# Three helices against a CRAL-TRIO domain: notes on a minibinder interface

## The target and its site

The target was a CRAL-TRIO domain-containing protein from Agaricales, the order of gilled mushrooms; the chain used may be only one domain of it. CRAL-TRIO domains are best known for binding small lipid-like molecules.

Target sequence: MTGQSHSDILTTFREQLLAEDLLHDGDSIGTDDETLLRFLRARKFDLEQSKKMFRDCQHWRKTVSGIGIDELYKRLDPFDYPEREVVSESWPMSFHKVIKETSSYSEILMHFVRRIRSAVASTVIDFYADTLQQKGRPINIEAFGGMDLDKLYKSCTPERHWESILVNAECLVREVLPAASRAAGRPIGTGLVIVDLKGFGLGAFWQIKSLVKSSFQVSQDYYPETMGQLAIINAPSTFTIIWNAIKPWLAKETVAKIDILGSDYKDVLLSLVDAENLPASLGGACTCSGLGGCHLSGAGPWQEGRAGWGPKSQAKQEMDAAEKTDGDSEHQGLVNNVERSALEVS

The site had three neighboring parts. The first was a helix with a greasy, partly charged face: Ile108, Leu109, His111, Phe112, Val113, Arg115 and Ile116, preceded by a polar loop at Ser104 to Ser106. The second ran from Ser118 through Val120 into a helix bearing Thr123, Val124, Phe127, Tyr128 and Thr131. The third was an acidic edge with Asp264, Asp267, Val268, Leu270, Ser271 and Asp274.

The binder was a 90-residue minibinder whose helices 2 and 3 made the starting contacts.

Starting binder: MSKKEKKKSKKLKKKIEKLAKEAYDLAKELEKIESDPEKKEDLKELQDAYIELVERVDELDIKQKRIAIRMLKKIIKDLKEEIKEVKKKQ

Structure prediction before any mutation:
């Protein structure tokens, strides 16, 4: 159809979005090339379909939950909201560090791949190329066996839970991927997702399936092309039934990125993720000791210099202000304090 | 390298040697039943590649050895599927 390069199409897409008042400087959706490329990739670089997707996304961002995603994000800090601990226990989904090193590049392995490509090369080359491209990807761990909505909804309303899911999706593109990019020194546009199904069965699936379906739809429609690879581990004997139920909810391209791992999954994960950044429960060496454990810590470059806006951050700010006021009172007498402070400075 | 890391590295090396031998044997089996001369030559090159990988395995660190194991397992699976397809057509 078109002989245009993807770079030319990107330039045209940006121009059309600006001309149609769909993109403005500072828009929270993102204004950078990587963001626009996600929409283009999601629609195979068809300009009209990409533009429709972007328009629908901008509308959703203004209207979701009645107040829009920007207002919701202001009201709910993804790393510091009152229900976060109970949500983490009964709906355990977490961002957990980045893949720190490629450690995967080897001239020997690359030489080996080049030698074998003629006979079986397509699947092996795809696997090794994906492994080499993993450096810098944030890690998202979803432990479905811990899910218990009955327990969760004793301490968290379903509406608050859904809001936390939306805010976590927004956090990925607003904070997690940009921080991963800064840490890597290059654009990081996708993450590695690890879905742990240990202890998960048909009963739990039927309890949560509507919520999972809605979550997939939000991700595919409004946060396109953010998943680089998804590894499913500890799949139960009933997984075929669950998989057949969820597979129709997913784009074909998304299904292609899902890899169902066997009993050797710990070695597979350690071929993808450095042990220091993989939780010990999954075969790594990370425990996030002193931070509440890997499931709660939210550890990663997105925490560096982050002030936060949740209750714990505001309480700390109030306490720091009170201590400063108490310190000023200990210097006694404002006029005398000025003279005394000047002496202490010298 | 720690004593624990040296033990783990030796374990992974032995697994690479085992898997490479299996891949070699499957490539040789497929070569014998393959009729296309170009594909037969590719399978001979594949056999030699496994030998070279084993000869150089000590040059791989622990993470690279794990990657090699995953590559070999995927190759073995693909070779088994291809052997089935070739035999089905015969």
């Amino acid at each position: 159809m078109t002989g245009q390069s993807h770079s030319d199409i990107l330039t045209t897409f940006r121009e059309q979005l600006l001309a149609e008042d769909l993109l403005h400087d500072g828009d929270s959706i993102g204004t950078d090339d990587e963001t626009l490329l996600r929409f283009l990739r999601a629609r195979k670089f068809d300009l009209e379909q990409s533009k429709k997707m972007f328009r629908d996304c901008q509308h959703w961002r203004k209207t979701v939950s009645g107040i829009g995603i920007d207002e919701l994000y202001k009201r709910l800090d993804p790393f510091d909201y009152p229900e976060r601990e109970v949500v983490s226990e009964s709906w355990p989904m977490s961002f957990h560090k980045v893949i720190k090193e490629t450690s995967s590049y080897s001239e020997i392995l690359m030489h080996f791949v080049r030698r074998i490509r003629s006979a079986v090369a397509s699947t092996v080359i795809d696997f090794y190329a994906d492994t080499l491209q993993q450096k810098g990807r944030p890690i998202n761990i979803e432990a479905f066996g811990g899910m218990d909505l009955d327990k969760l909804y004793k301490s968290c309303t379903p509406e608050r839970h859904w809001e936390s899911i939306l805010v976590n999706a927004e956090c990925l593109v607003r904070e997690v991927l940009p921080a991963a990019s800064r840490a890597a020194g290059r654009p990081i546009g996708t993450g590695l997702v690890i879905v742990d199904l240990k202890g998960f069965g048909l009963g739990a699936f039927w309890q949560i399936k509507s919520l999972v379906k809605s979550s997939f739809q939000v991700s595919q429609d409004y946060y396109p092309e953010t998943m680089g690879q998804l590894a499913i581990i500890n799949a139960p004997s009933t997984f075929t039934i669950i998989w057949n139920a969820i597979k129709p909810w997913l784009a074909k391209e998304t299904v292609a990125k899902i890899d169902i791992l066997g009993s050797d999954y710990k070695d597979v994960l350690l071929s993808l993720v450095d042990a220091e950044n993989l939780p010990a429960s999954l075969g790594g060496a990370c425990t996030c000791s002193g931070l509440g454990g890997c499931h709660l810590s939210g550890a990663g470059p997105w925490q560096e210099g982050r002030a936060g806006w949740g209750p714990k951050s505001q309480a700390k700010q109030e306490m720091d202000a009170a201590e400063k006021t108490d310190g000023d009172s200990e210097h006694q007498g404002l006029v005398n304090n000025v003279e005394r402070s000047a002496l202490e400075v010298s | 390298m720690s004593k624990k890391e040296k033990k783990k590295s030796k374990k992974l090396k032995k697994k690479i040697e085992k898997l490479a031998k299996e891949a070699y044997d499957l490539a040789k089996e497929l070569e014998k039943i393959e009729s296309d001369p170009e594909k037969k030559e590719d399978l001979k090159e594949l056999q030699d590649a496994y030998i070279e990988l084993v000869e150089r395995v000590d040059e791989l660190d622990i993470k690279q050895k794990r990657i090699a194991i995953r590559m070999l397992k995927k190759i073995i699976k693909d070779l088994k599927e291809e052997i089935k397809e070739v035999k089905k057509k015969q």

All structures here were modelled, and each verdict on binding was computed from how well a structure prediction model rated the interface; nothing was measured, and whether any design really binds is unknown. Each design was built on the running best and compared with it.

## Helix 3 at the acidic edge

The first design combined Asp42Gln and Arg66Tyr. On helix 2, the binder's Asp42 had hydrogen-bonded to the target's Ser118; on helix 3, Arg66 had formed a salt bridge with Asp267 and packed against Leu270 and Ser271. The pair was predicted to strengthen binding and became the running best. Tyr66 now hydrogen-bonded to and packed on Asp267, while Gln42 rested on Ala119. Tyrosine may suit this edge because it offers both an aromatic face and a polar hydroxyl, though the two mutations were not separated.

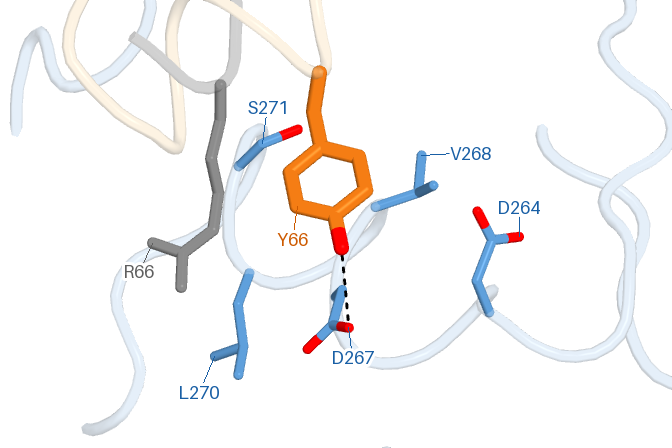
Close-up of Arg66Tyr with target residues Asp264, Asp267, Val268, Leu270 and Ser271; the old side chain is gray, the new one orange and the target's residues blue. These views use one predicted model apiece and draw its polar contacts as dashes; the description keeps to bonds found in a majority of the models.

The next design carried Gln42His, Lys63Tyr, Arg70Ile and Met71Trp. Gln42 had touched the target's Ala119 and Lys63 its Ser271; Arg70 had a hydrogen bond from its own backbone to Tyr128, and Met71 had packed on Phe112, Val113 and Tyr128. The set was strongly disfavored by the calculation, and the running best stood. His42 kept Ala119 and Tyr63 gained Leu270, but Trp71 lost Phe112 and Tyr128. The bulk of tryptophan may have fitted poorly there, although four mutations share the result.

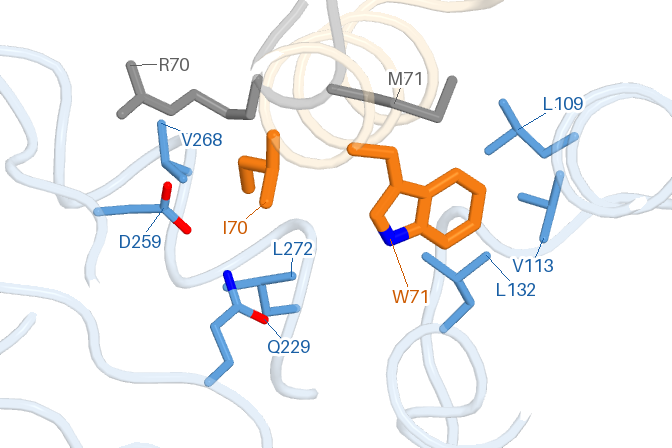
Close-up of Arg70Ile and Met71Trp with target residues Leu109, Val113, Leu132, Gln229, Asp259, Val268 and Leu272.

## Helix 2 over Phe112 and Arg115

Leu46Ile and Ala49Gly came together on helix 2. Leu46 had packed on the target's Ile116, Ala119 and Val120, and Ala49 on its Phe112 and Arg115. This design ranked lower than the running best, which was kept. Ile46 lost Val120, and Gly49 made only marginal contact with its neighbors. Glycine has no side chain to pack and tends to loosen helices, so it may have contributed.

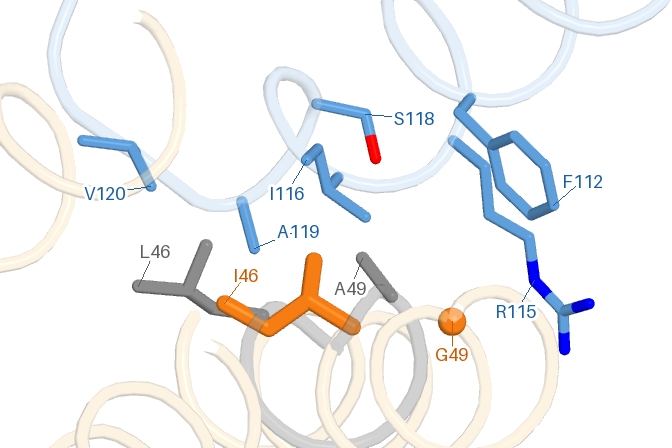
Close-up of Leu46Ile and Ala49Gly with target residues Phe112, Arg115, Ile116, Ser118, Ala119 and Val120.

Lys15Arg, on helix 1, was paired with Gln47Arg on helix 2. Neither original residue had a steady contact with the target. The design was superior by the score and became the running best. Neither arginine gained a steady contact in the model, so the contacts do not explain the improvement.

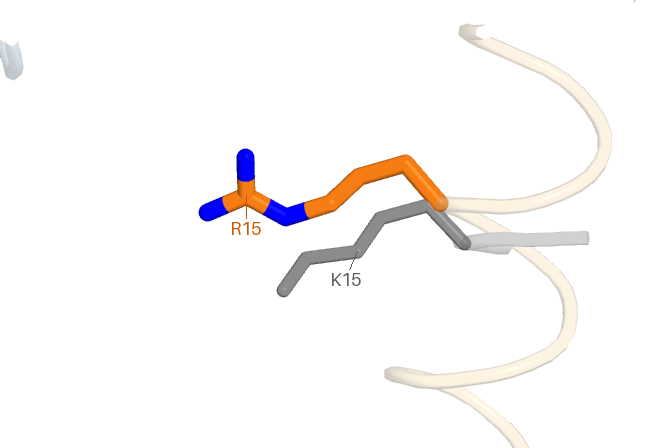
Close-up of Lys15Arg, with no target residue close enough to be drawn.

Lys4Glu on helix 1 was then joined by Asp48Glu on helix 2. Lys4 had no steady contact, and Asp48 only grazed the target's Arg115. The calculation called the result essentially even, so the running best was unchanged. Glu48 did form a salt bridge with Arg115, as its longer acidic side chain might allow, but this brought no predicted gain in this pairing.

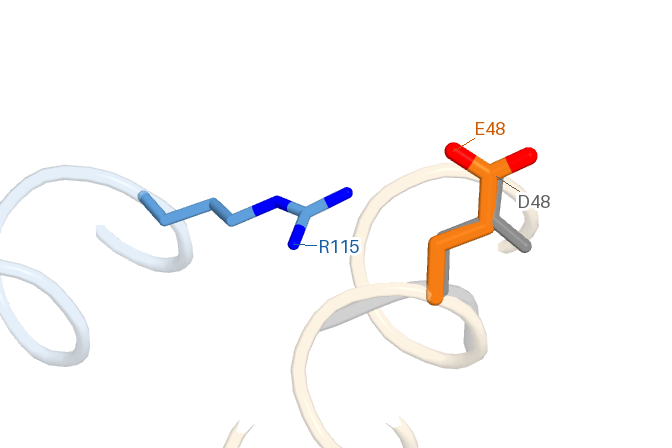
Close-up of Asp48Glu with target residue Arg115.

## Across both helices, from Ser118 to Asp259

Gln42Glu and Val57Ala were both on helix 2. Gln42 had packed on the target's Ser118 and Ala119; Val57 had no steady contact. The pair was predicted to destabilize the complex severely and was not carried forward. Glu42 kept Ala119 but not Ser118, and farther away Arg70 lost its salt bridge with the target's Asp259. A negative charge may suit position 42 less well than a neutral amide, but Val57Ala could also have mattered.

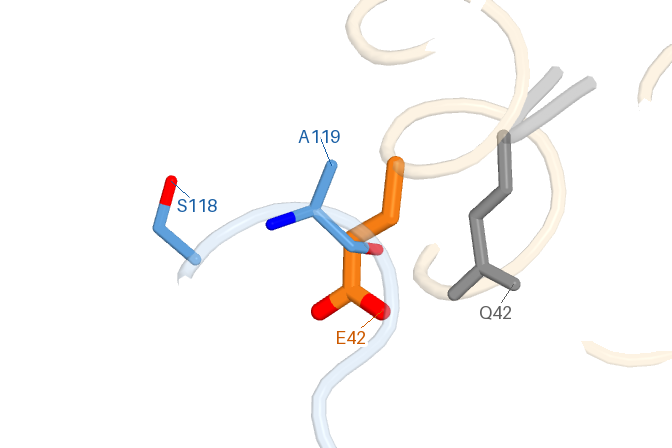
Close-up of Gln42Glu with target residues Ser118 and Ala119.

Glu52Lys and Lys63Asp followed. Glu52 had hydrogen-bonded to the target's His111 and formed a salt bridge with Arg115, while Lys63 had packed on Ser271. By the score this design was far inferior, and the running best remained. The model could not place either new residue reliably against the target. Setting a lysine near Arg115 probably replaced attraction with repulsion.

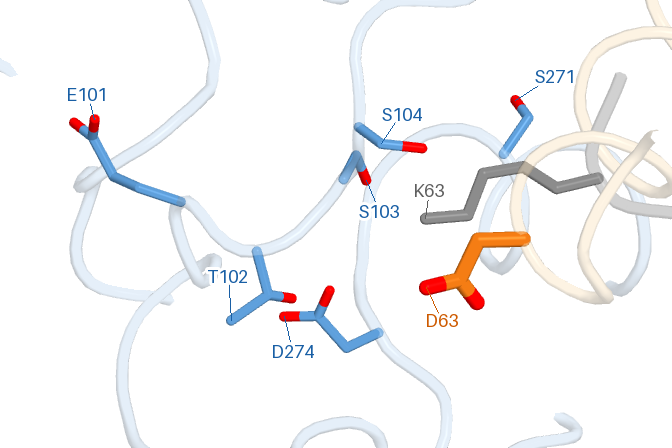
Close-up of Lys63Asp with target residues Glu101, Thr102, Ser103, Ser104, Ser271 and Asp274.

Two helix 3 mutations, Gln64Asp and Arg70His, came next. Gln64 had hydrogen-bonded to the backbone of the target's Tyr105 and packed on Ser106. Arg70 had packed on Phe127, hydrogen-bonded to Gln229 and paired with Asp259. The double mutant was predicted to weaken binding, and the running best was retained. Asp64 hydrogen-bonded to Ser106 instead, while His70 only skimmed Arg70's former partners. Histidine is shorter and usually less charged than arginine, a likely handicap beside Asp259.

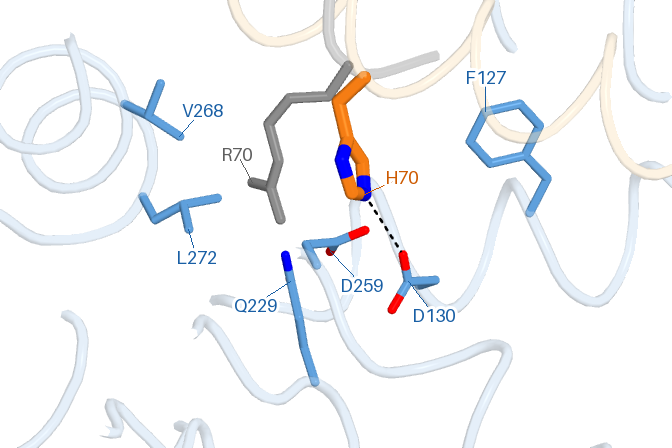
Close-up of Arg70His with target residues Phe127, Asp130, Gln229, Asp259, Val268 and Leu272.

Glu52Asp was tested with Ala68Pro. Glu52 had the same links to His111 and Arg115 as before, and Ala68 had lightly touched the target's Leu109. The calculation placed this design far below the running best, which stayed in place. Asp52 kept the Arg115 salt bridge but lost the hydrogen bond to His111; Pro68 packed on Leu109. Proline commonly disrupts helices, so it may have done much of the harm, but the shorter acid cannot be excluded.

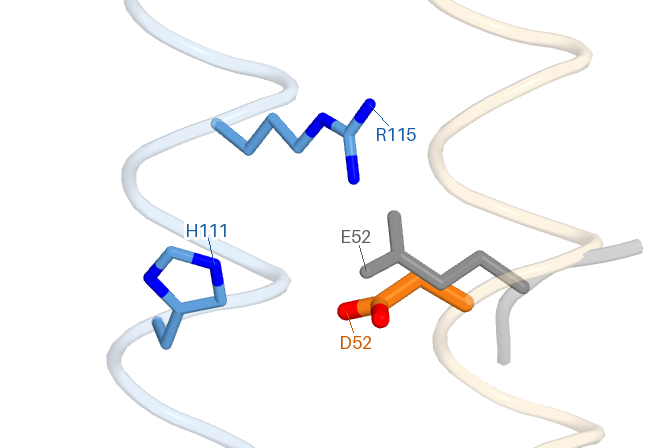
Close-up of Glu52Asp with target residues His111 and Arg115.

Glu59Ser on helix 2 was coupled with Lys74Glu on helix 3. Glu59 had packed on the target's Ile108; Lys74 had packed on Phe127 and hydrogen-bonded to the backbone of Ala256 and Ile258. The pair was heavily disfavored by the calculation and was dropped. Ser59 scarcely reached Ile108, and Glu74 packed on Val124 and Tyr128 without the former hydrogen bonds. Losing those bonds, along with lysine's positive charge, is a plausible cause.

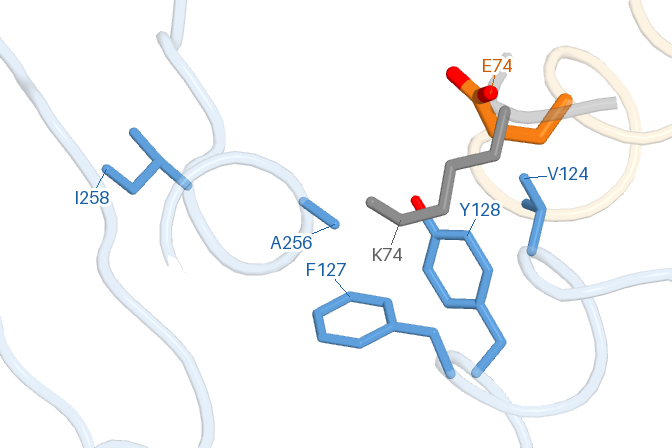
Close-up of Lys74Glu with target residues Val124, Phe127, Tyr128, Ala256 and Ile258.

## The Arg115 patch and the Asp267 edge together

One design changed four residues: Glu45Asn, Leu46Ile, Tyr50Thr and Tyr66Trp. In the target, Glu45 had paired with Arg115, Leu46 had packed on Ile116, Ala119 and Val120, Tyr50 on Phe112, and Tyr66 on Asp267, Val268 and Ser271. The set ranked higher and became the running best. Asn45, Ile46 and Thr50 all touched less than their predecessors, but Trp66 added Asp264 to its contacts, and the binder's Asp48 now formed a salt bridge with Arg115. Tryptophan's larger aromatic surface may have helped, though no single mutation can be credited.

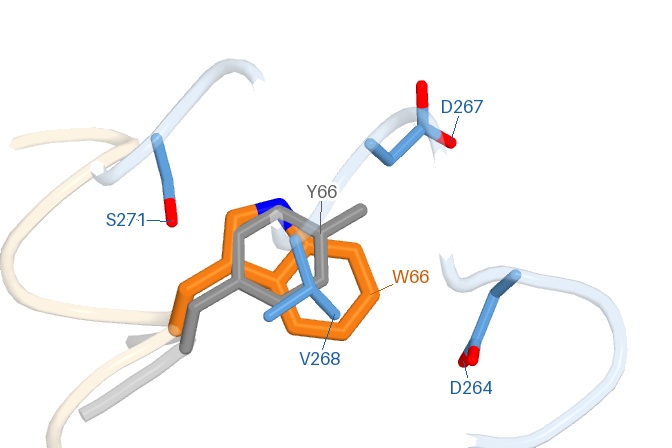
Close-up of Tyr66Trp with target residues Asp264, Asp267, Val268 and Ser271.

Gln42Tyr and Asp48His were then made on helix 2. Gln42 had packed on the target's Ser118, and Asp48 had its new salt bridge with Arg115. The predicted loss of binding was large, and the running best was kept. Tyr42 reached Ile116 as well as Ser118, but His48 hardly met Arg115. Loss of the acidic partner for Arg115 is the simplest explanation.

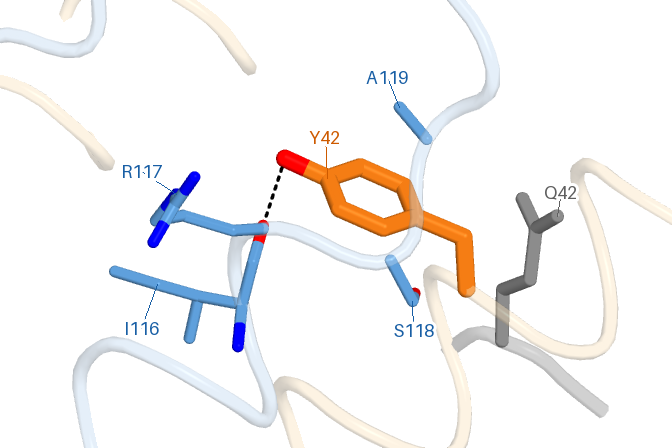
Close-up of Gln42Tyr with target residues Ile116, Arg117, Ser118 and Ala119.

## Helix 3 at Val120, and the loop side

Leu72Ile and Leu79Phe sat on helix 3. Leu72 had just grazed the target's Phe112, and Leu79 had packed on Val120. Together they were inferior by the score, and the running best stood. Phe79 still packed on Val120, so its own contact does not explain the drop; the loss of the Asp48 salt bridge with Arg115 may be part of it.

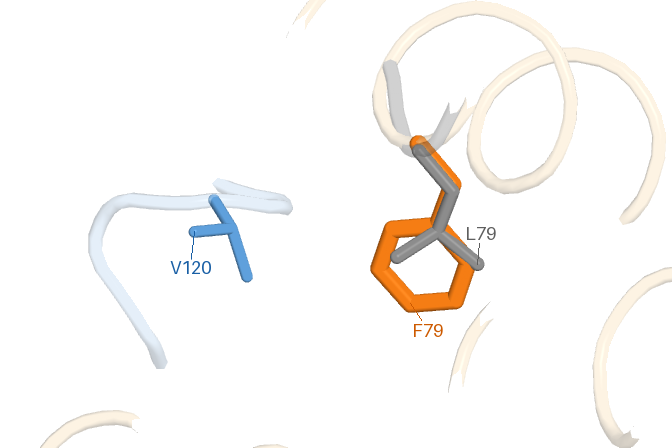
Close-up of Leu79Phe with target residue Val120.

Ala49Asn and Trp66Asn placed the same polar residue on two helices. Ala49 had packed on the target's Phe112, and Trp66 on Asp264, Asp267, Val268 and Ser271. The design was predicted to be far weaker and was set aside. Neither asparagine could be positioned with confidence. Asparagine lacks the broad aromatic surface of tryptophan, which probably mattered at position 66.

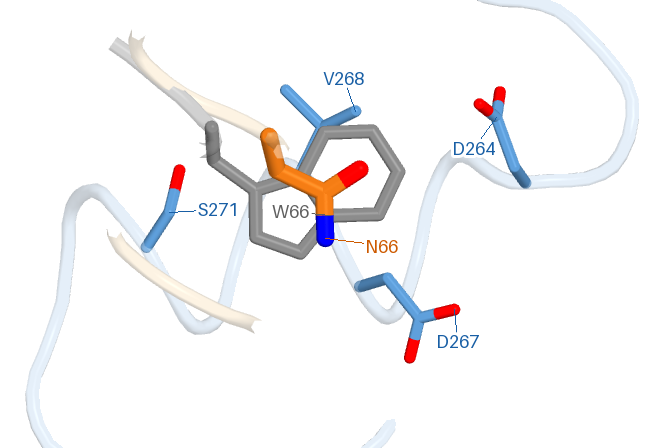
Close-up of Trp66Asn with target residues Asp264, Asp267, Val268 and Ser271.

Leu60Lys and Asp61Trp altered the loop between helices 2 and 3. Leu60 had packed on the target's Ile108 and Leu109, and Asp61 had hydrogen-bonded to Ser103. The calculation came out strongly against the pair, leaving the running best unchanged. The modelled placement of both residues was unreliable. A charged lysine is likely a poor substitute for leucine beside two greasy residues.

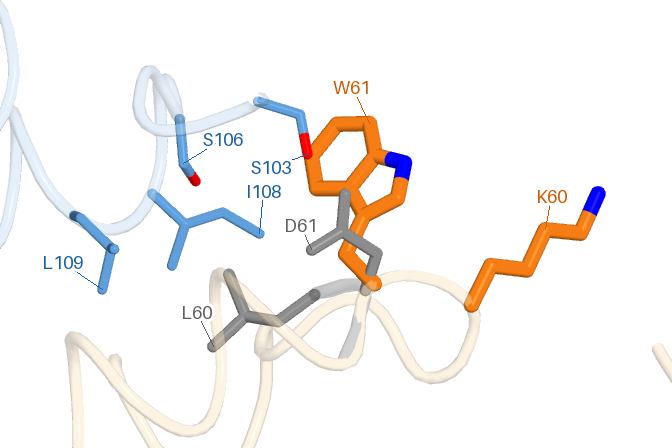
Close-up of Leu60Lys and Asp61Trp, with the variant laid onto the earlier design's pose, and target residues Ser103, Ser106, Ile108 and Leu109.

Thr50Met was combined with Lys63Arg. Thr50 had brushed the target's Phe112, and Lys63 had packed on Ser271. This design ranked much lower, and the running best was retained. Arg63 actually gained a salt bridge with Asp274 and a hydrogen bond to the backbone of Ser271, so its local contacts do not account for the result. Elsewhere, Asp48 lost Arg115 and Arg70 lost its hydrogen bond to Gln229, which may have outweighed the gains.

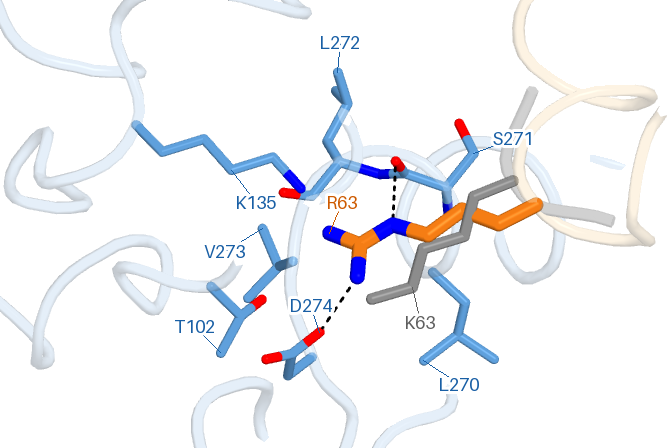
Close-up of Lys63Arg with target residues Thr102, Lys135, Leu270, Ser271, Leu272, Val273 and Asp274.

## Position 48 at Arg115 and position 75 at Val124

Asp48Glu returned, this time with Ile75Leu. Asp48 had formed a salt bridge with the target's Arg115, and Ile75 had packed on Phe112, Ile116 and Val124. The pair was predicted to stabilize the complex further and became the running best. Glu48 kept the salt bridge, Leu75 held only Val124, and the binder's Ala49 and Glu52 now packed on Arg115. Closer packing around Arg115 may have offset the contacts lost at position 75, but the two mutations were not separated.

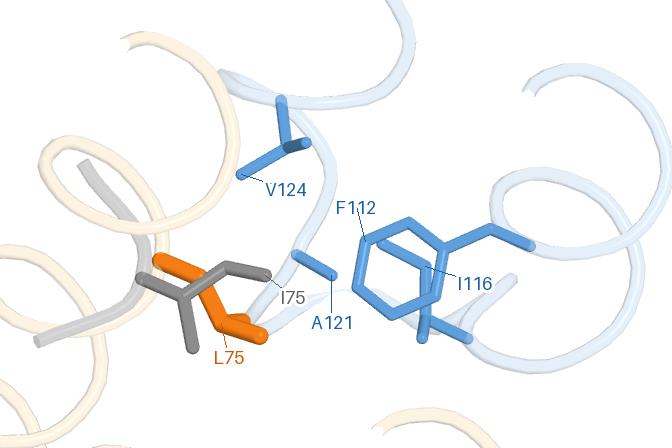
Close-up of Ile75Leu with target residues Phe112, Ile116, Ala121 and Val124.

That design was the overall best, and by the calculation it was far superior to the starting binder. In its model, Arg15, which had shown no steady contact when introduced, formed a salt bridge with the target's Asp264.

Final binder: MSKKEKKKSKKLKKRIEKLAKEAYDLAKELEKIESDPEKKEQLKNIREATIELVERVDELDIKQKWIAIRMLKKLIKDLKEEIKEVKKKQ

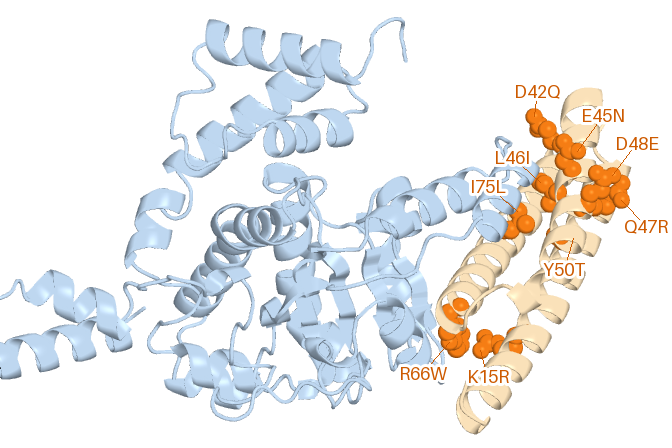
The whole final complex, with the target in pale blue, the binder in pale orange and the side chains that differ from the start as orange spheres.

## What this target wants from a binder

The predictions favor a binder that meets the target's charges with opposite ones and covers its greasy surface with well-fitted side chains. Around Arg115, they favor acids at positions 48 and 52. Aspartate and glutamate both served at 48, while glutamate at 52 also reached His111; the lysine and aspartate tried at 52 fared badly, though always in company.

At the acidic edge, position 66 favors a large aromatic residue: tyrosine and then tryptophan appeared in improved designs, and asparagine in a much poorer one. Arginine at 70 and lysine at 74 suit the area around Asp259 and Phe127. Lysine at 63 is best left alone, since tyrosine, aspartate and arginine all appeared in much weaker designs, for reasons the contacts only partly show.

For the greasy surface, the predictions favor leucine at 60 against Ile108 and Leu109, methionine at 71 near Phe112 and Tyr128, leucine at 79 on Val120, and small alanine at 49. Glutamine at 42 did better than the alternatives tried beside Ser118. The main things to avoid are lysine facing Arg115, an acid in place of Lys74, polar or charged residues where Trp66 and Leu60 pack, and proline within helix 3. Most mutations were tested in groups, so these remain leanings rather than proven rules.